Designing a minibinder for a Bacillaceae GAF domain

The target is a GAF domain-containing protein from Bacillaceae, possibly just one domain of it.

Target sequence: MEVIQVEIEQKLHDLCMNTSSDFSAIAHVDQGNQTIRWEYAHGYTNNRFKNMVIRPGKGLSGSVVRFGTTMILDIDTPDRQRTRLQYPIMLAENLVSAVAVPIQMNGKVGGVLLIGSRNEVKYSTEHVEHLKKVADEIAAIKK

The starting binder has 65 residues and three helices: SPEYNPSKEQQKLLHKLADKADKIIDKIGRKLTPEEVKKVLREVYKKERPKGVTLKDLIAFYMGV

Co-folded model of the target and the binder:
């Protein structure tokens, strides 16, 4: 087990604890073929995430990569039940609330950091800012 | 999107098919290529003969493609 992998997995664990979330994950963006794959996760209940191949603009992670913005689906999101049907990771892990932010690397979106809950929760501005800070820490580790 | 709106029954069926695929893939015990995963999904689809969902629906549901 590589030191980088252990450090990233510890950050995912701590992130779940600090945000009271059930699941956290990091996706990697392959710049050569424009595919997005979940690389690390904490709190998963099955291995389905390991087999997902997502394209920019598709799903939650694809939208983060395409637009470079935070994506939130929580108790305050209109039409949240229908919207989550477009997000394979939420369906695979039975998440009903989630927040995803970009991981910036070399001036581009190189990854996605996600947290999620199996209960309907509100993800606050403070949760999002903490997530962005952890995304910057992850980017520094992977440098 | 309004185009992708599976009924509650279709969602239940997709979850059931995905669960069956999970069991097969987990039992293999090695990392599969996307093509190998699709092959498992095709085999599950053919065996279960589901009504109301397509193989493309199952692949998208399971793999995000």
């Amino acid at each position: 087990m590589e030191v980088i992998q252990v450090e990233i997995e510890q950050k995912l664990h701590d992130l779940c604890m600090n945000t009271s979330s059930d699941f956290s994950a990091i996706a990697h963006v392959d710049q050569g073929n424009q595919t997005i794959r979940w690389e690390y996760a904490h709190g998963y209940t099955n291995n389905r995430f390991k087999n997902m191949v997502i394209r920019p603009g598709k799903g939650l992670s694809g939208s983060v990569v395409r637009f470079g913005t935070t994506m939130i689906l929580d108790i305050d999101t209109p039409d949240r039940q229908r919207t989550r049907l477009q997000y394979p990771i939420m369906l695979a892990e039975n998440l009903v609330s989630a927040v995803a932010v970009p991981i910036q690397m070399n001036g581009k979106v190189g990854g996605v950091l996600l947290i999620g809950s199996r209960n309907e929760v509100k993800y606050s501005t403070e949760h999002v800012e903490h997530l962005k800070k952890v995304a910057d820490e992850i980017a520094a580790i992977k440098k | 999107s309004p185009e992708y709106n599976p009924s509650k029954e279709q969602q239940k069926l997709l979850h059931k098919l995905a669960d069956k695929a999970d069991k097969i893939i987990d039992k293999i015990g090695r990392k599969l290529t996307p093509e190998e995963v699709k092959k498992v999904l095709r085999e599950v689809y053919k065996k279960e003969r589901p009504k109301g969902v397509t193989l493309k629906d199952l692949i998208a549901f399971y793999m995000g493609v």

The site on the target spans two main stretches, N46 to K58 and D79 to N94, both a mixture of helix and loop. All structures and binding effects described here are calculated, and none is measured. Each variant is made from, and compared with, the best design so far, called the reference. Residues are the binder's unless identified as the target's.

1. What does V65->E do at the binder's C-terminus? Prediction: The replacement is tolerated. Valine rests against target V53, whereas glutamate trades that contact for a backbone hydrogen bond with target K58. The exchange appears roughly even, and the starting design remains the reference.

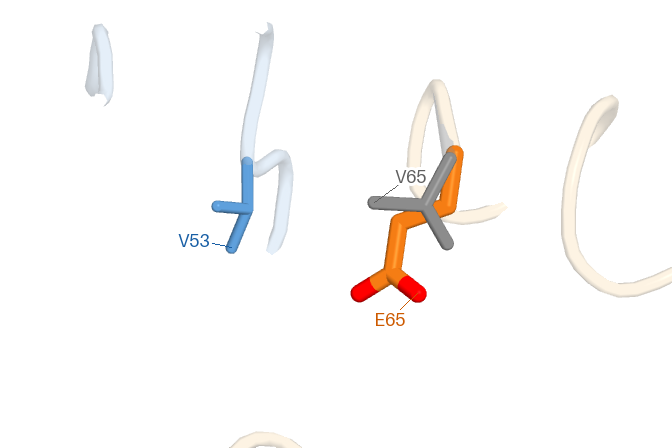
V65->E beside target V53, with the old side chain gray, the new one orange and target residues blue. Here and below, any dashes link polar atoms that lie close in one sampled model; the text counts only contacts that most of the models share.

2. How does V65->L fare at the same position? Prediction: It boosts binding and becomes the reference. Both side chains lie against target V53. Leucine's longer reach may suit this nonpolar neighbor, although the unchanged contact does not establish why it helps.

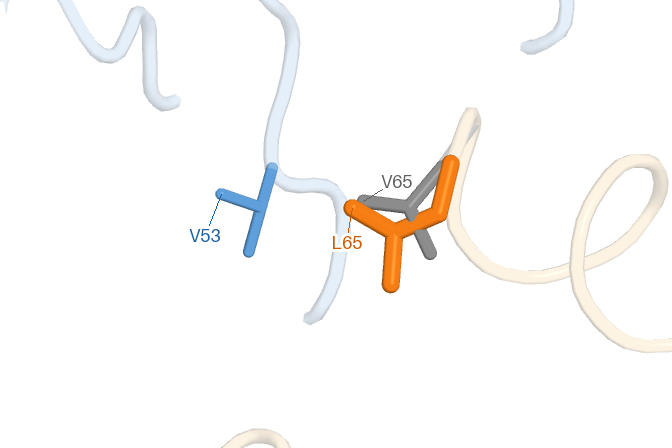
V65->L next to target V53.

3. What happens with A18->E in the first helix? Prediction: Binding is greatly diminished. Alanine only grazes target R48, and with glutamate no reliable bound arrangement emerges. An acid near arginine looks attractive, but there may be too little room for a larger, charged group.

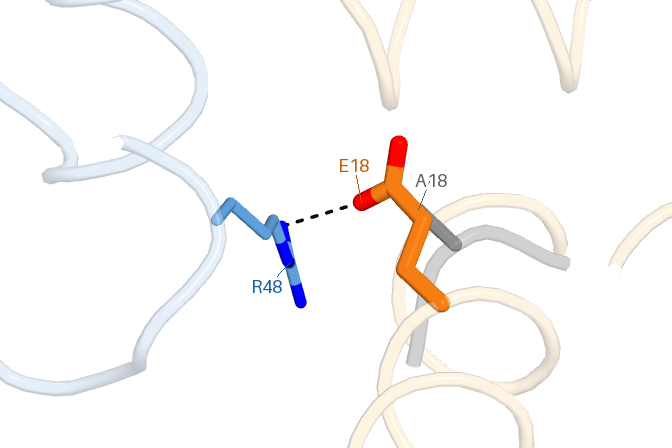
A18->E and target R48.

4. What is the effect of I25->Y + D26->Q + Y62->W? Prediction: The combination is severely damaging. In the reference, I25 brushes target N51, D26 hydrogen-bonds to target N47, and Y62 leans on target R48. The variant cannot be placed on the target with confidence. Every side chain grows, so crowding is plausible, but no single replacement can be blamed.

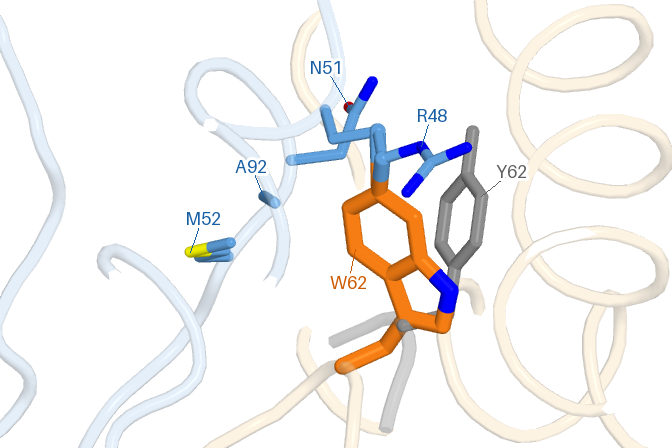
Y62->W with target R48, N51, M52 and A92.

5. How does P2->F + H15->Y + A60->W compare? Prediction: This variant is advantageous and takes over as the reference. Alanine 60 hardly reaches target P88, while tryptophan covers target Q86, P88 and L91. Histidine 15 skims target L91 and N94, while tyrosine packs against that leucine and hydrogen-bonds to its backbone. Position 2 goes from no stable contact to a light touch on target Q86. Aromatic rings plausibly suit this proline and leucine surface, though the credit belongs to the set.

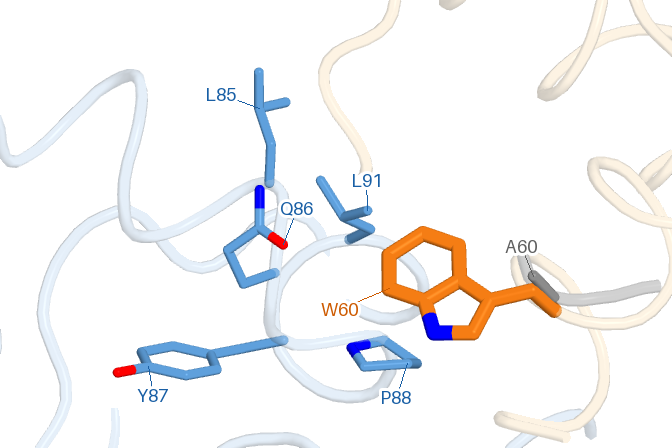
A60->W among target L85, Q86, Y87, P88 and L91.

6. What follows from L65->N? Prediction: Binding is diminished, so leucine stays. Asparagine replaces nonpolar contact with target V53 by a hydrogen bond to its backbone. Elsewhere, Y4 gains contact with target L85, and K31 no longer sits near the like-charged target R37. These shifts offer no clear explanation for the decline.

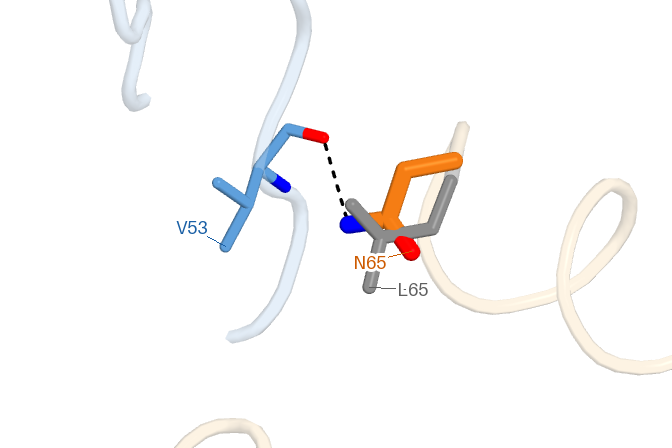
L65->N beside target V53.

7. What does N5->Y + D22->E + L32->F do? Prediction: It sharply diminishes binding. Tyrosine 5 adds target L85 to an existing contact with target R82, and position 32 still only grazes target N51. Residue 22 gives up its salt bridge with target R48 for packing and a backbone hydrogen bond at target N47. D19 also loses its bridge to that arginine, and Y4 its hydrogen bond to target Q86. The lost charge pairs may outweigh new contacts made by F2 and F61, but the replacements are not separated.

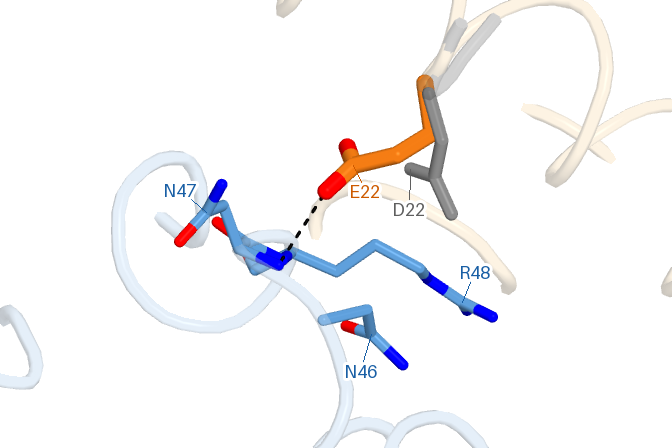
D22->E near target N46, N47 and R48.

8. How does N5->D fare alone? Prediction: It is tolerated, leaving the reference unchanged. Asparagine lies against target R82, and aspartate forms a salt bridge with it. A charge pair on a loop may gain little because water competes for both partners.

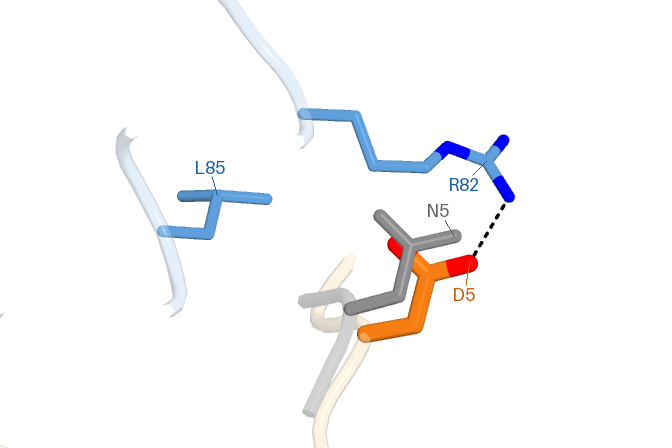
N5->D with target R82 and L85.

9. What comes of D19->E + K31->H + P34->T? Prediction: Binding is essentially unchanged, and the variant is not kept. Position 19 loses its salt bridge with target R48, and position 34 loosens its contact with target V53. Histidine 31 removes a positive charge near target R37. Y15 stops packing on target L91, while Y4 reaches target L85 and W60 reaches target K58. Gains and losses may cancel.

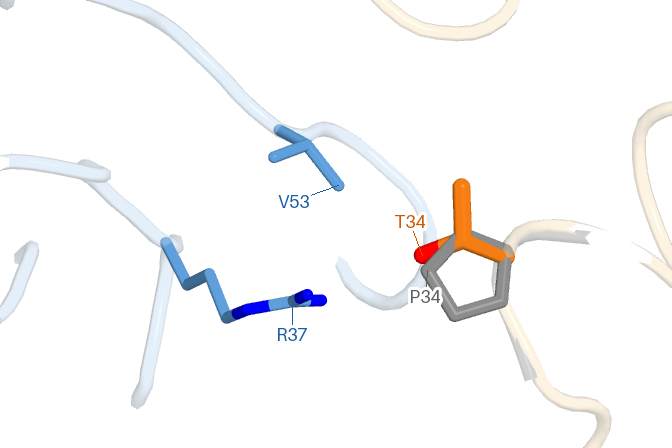
P34->T near target R37 and V53.

10. What about V37->I in the second helix? Prediction: The replacement is damaging. Both residues sit against target N51, so the contacts do not explain the loss. The fit may be too snug for an extra carbon.

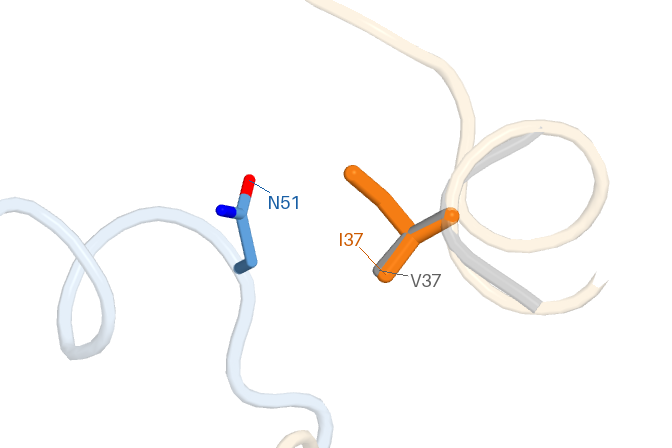
V37->I against target N51.

11. How does I25->Q affect binding? Prediction: It is strongly damaging. Either side chain only brushes target N51, yet the variant loses D26's hydrogen bond to target N47 and Y15's packing on target L91. Isoleucine may support the binder's own helix packing, positioning other residues in a way that polar glutamine cannot.

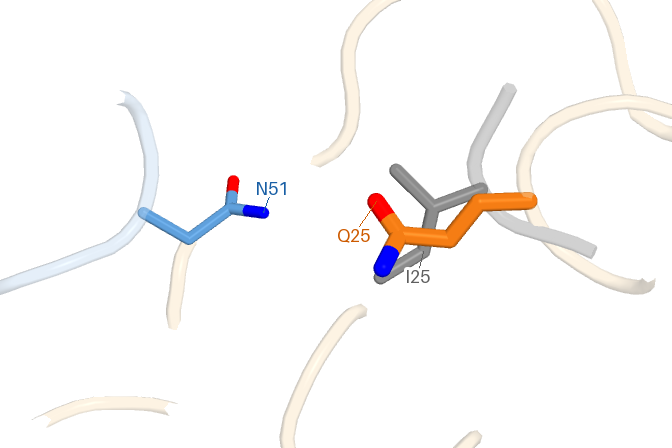
I25->Q near target N51.

12. What is the outcome of V37->E? Prediction: Binding is heavily diminished. Glutamate keeps valine's contact with target N51 and adds a hydrogen bond, as does L32 through a backbone interaction, but Y15 loses its packing on target L91. Since isoleucine also does poorly, space seems limited here, and confining a charge could add to the cost.

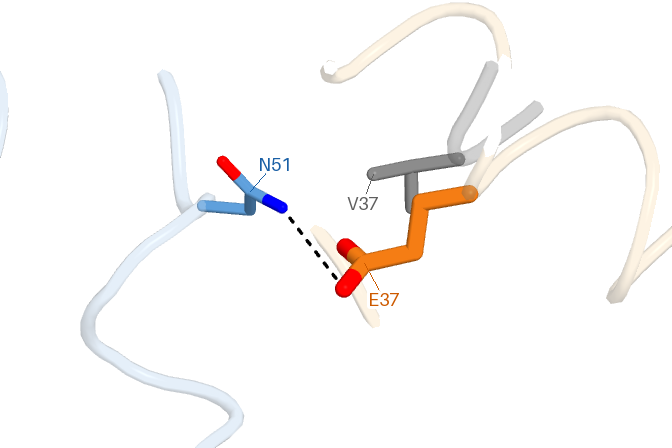
V37->E against target N51.

13. What does D22->L change? Prediction: It diminishes binding. Aspartate packs against target R48 and pairs with its charge, whereas leucine settles on target N46. As in variant 7, D19's salt bridge also disappears, and F61 contacts the arginine instead. The short aspartate may hold that arginine where both acids can reach it.

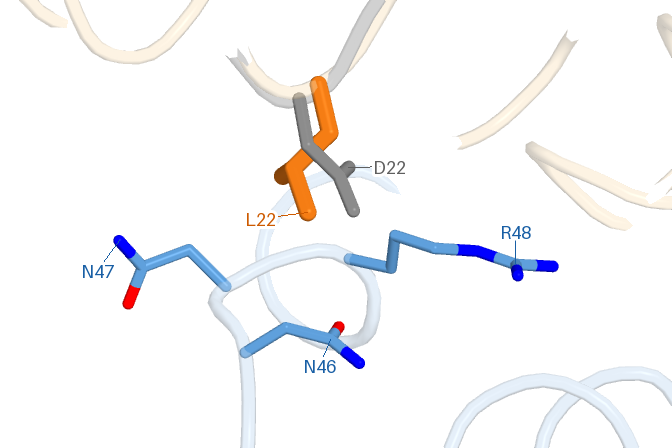
D22->L with target N46, N47 and R48.

14. How does P6->F in the N-terminal loop fare? Prediction: It is advantageous, making this variant the reference. Phenylalanine actually touches target L85 less than proline does, but F2 now settles against target D79, R82 and T83. Removing proline's backbone constraint may let the loop lie more favorably on the target.

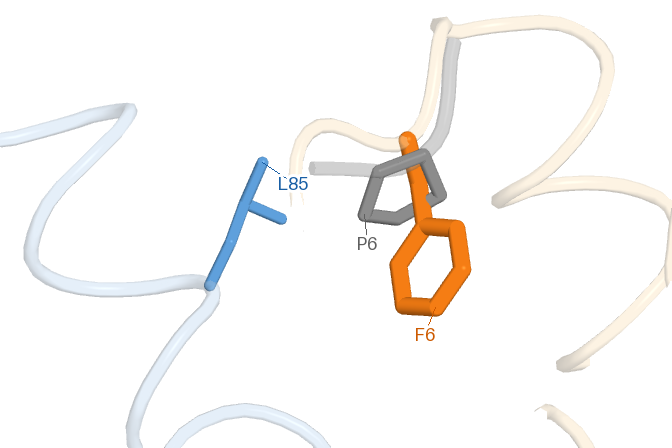
P6->F beside target L85.

15. What happens with F2->Y + F6->P + Y15->H? Prediction: Together they are damaging. Proline regains its contact with target L85, but tyrosine 2 finds no stable partner, and histidine 15 loses tyrosine's packing and hydrogen bond at target L91. W60 also leaves that leucine, while E3 loses a salt bridge with target K58 and a backbone hydrogen bond with target Q86. Both the loop and the aromatic patch seem to loosen, with no one replacement isolated as the cause.

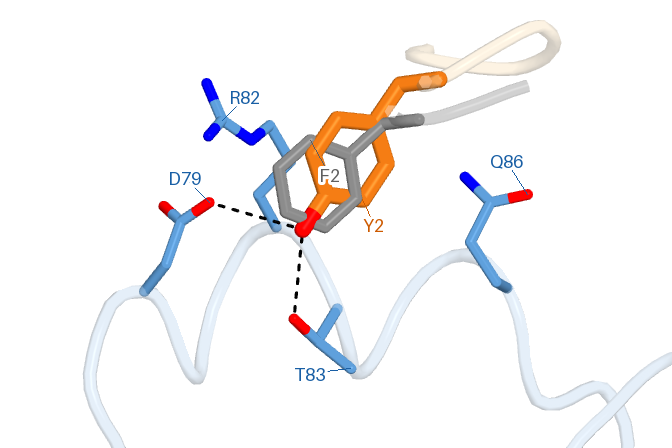
F2->Y with target D79, R82, T83 and Q86.

16. What does F2->I do? Prediction: It is tolerated, and the reference retains phenylalanine. Isoleucine keeps the contacts with target R82 and Q86 while giving up target D79 and T83. A smaller hydrophobic group appears sufficient, so the ring's wider coverage may not itself explain variant 14.

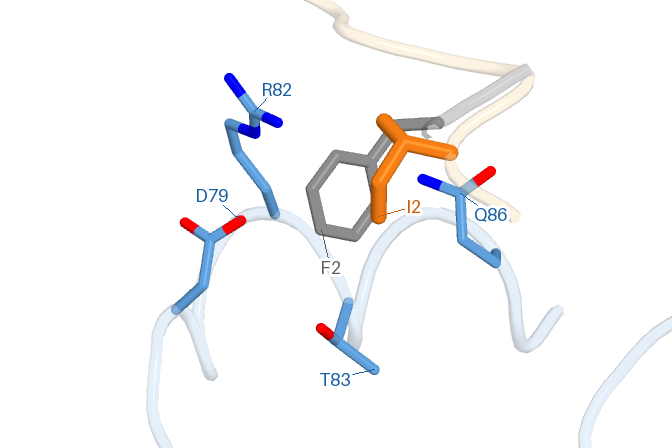
F2->I with target D79, R82, T83 and Q86.

17. How does L65->N fare in the present reference? Prediction: This time it is tolerated, though not adopted. Packing against target V53 again gives way to a hydrogen bond with its backbone. The same local exchange is damaging in variant 6, so its cost may depend on the rest of the binder.

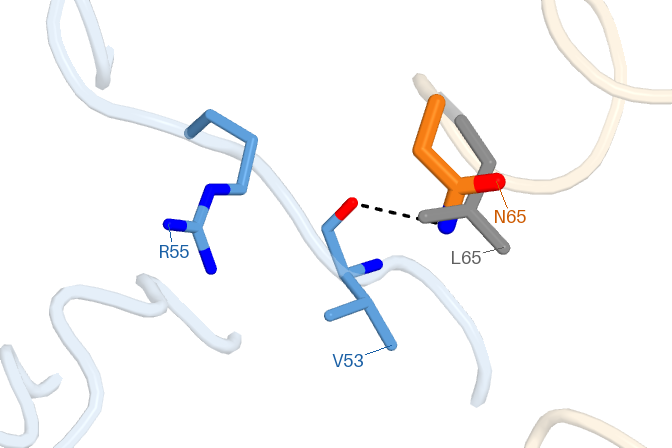
L65->N near target V53 and R55.

18. And what of L65->A? Prediction: Binding stays about level, and leucine is retained. Alanine scarcely reaches target V53, and W60 trades contact with target L91 for target K58. This reference seems to depend little on its last side chain.

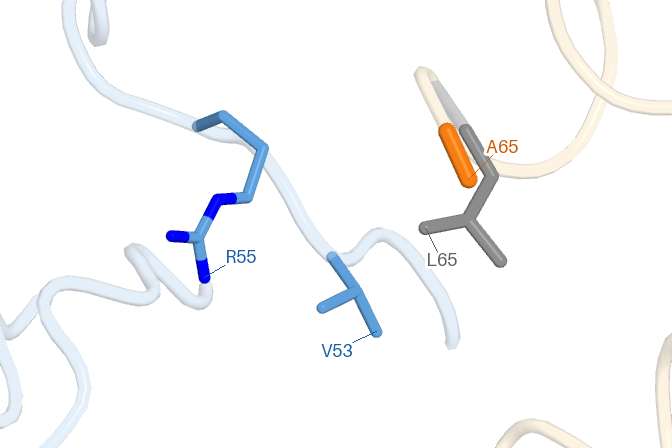
L65->A near target V53 and R55.

19. What results from F2->R + W60->A + L65->V? Prediction: Binding is greatly diminished. Valine still meets target V53, but arginine 2 holds no lasting contact, and alanine 60 reduces tryptophan's broad coverage to a touch on target P88. E3 also loses its salt bridge and hydrogen bond, merely resting on target Q86. Losing both aromatic contacts probably matters, although their shares are unknown.

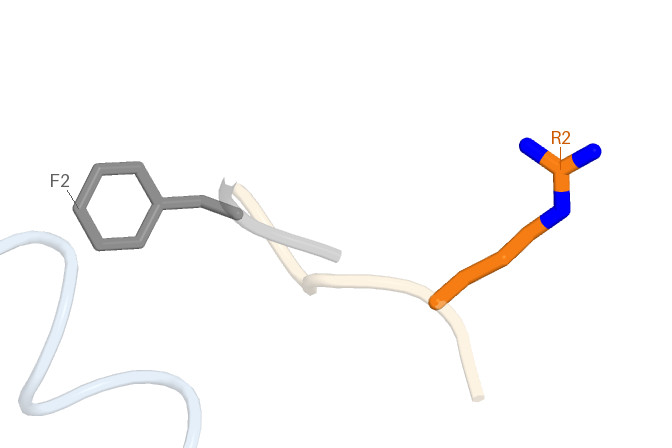
F2->R with the old binder overlaid on the new pose, where no target residue is near enough to be drawn.

The best design is variant 14, carrying P2->F + P6->F + H15->Y + A60->W + V65->L. It is predicted to bind far better than the starting design, with a confidently modelled interface.

Final sequence: SFEYNFSKEQQKLLYKLADKADKIIDKIGRKLTPEEVKKVLREVYKKERPKGVTLKDLIWFYMGL

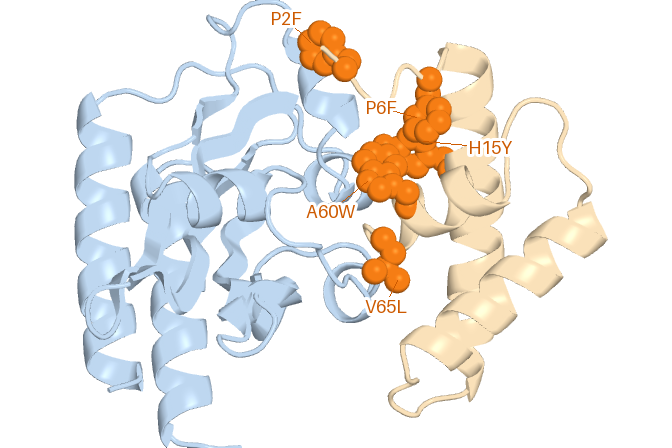
The final complex, with the target pale blue, the binder pale orange and side chains that differ from the start as orange spheres.

What does this target want from a binder? The predictions favor aromatic Y15 and W60 over target P88 and L91, alongside F61, although neither is tested alone. They favor aspartate at 22 facing target R48, supported by D19, which appears more replaceable. In the N-terminal loop they prefer phenylalanine to proline at 6, and accept phenylalanine or isoleucine at 2 against target R82 and Q86. Leucine is a reasonable choice at 65, though the final design tolerates alternatives. Other modelled contacts include D26 with target N47, Y62 with target R48, and M63's backbone with target V53.

The predictions argue against glutamate at 18, glutamine in place of I25, and enlarging V37, even though these positions contact the target only modestly. A new hydrogen bond or salt bridge is not enough by itself: the favored designs add nonpolar coverage while preserving the close fit around target R48 and N51.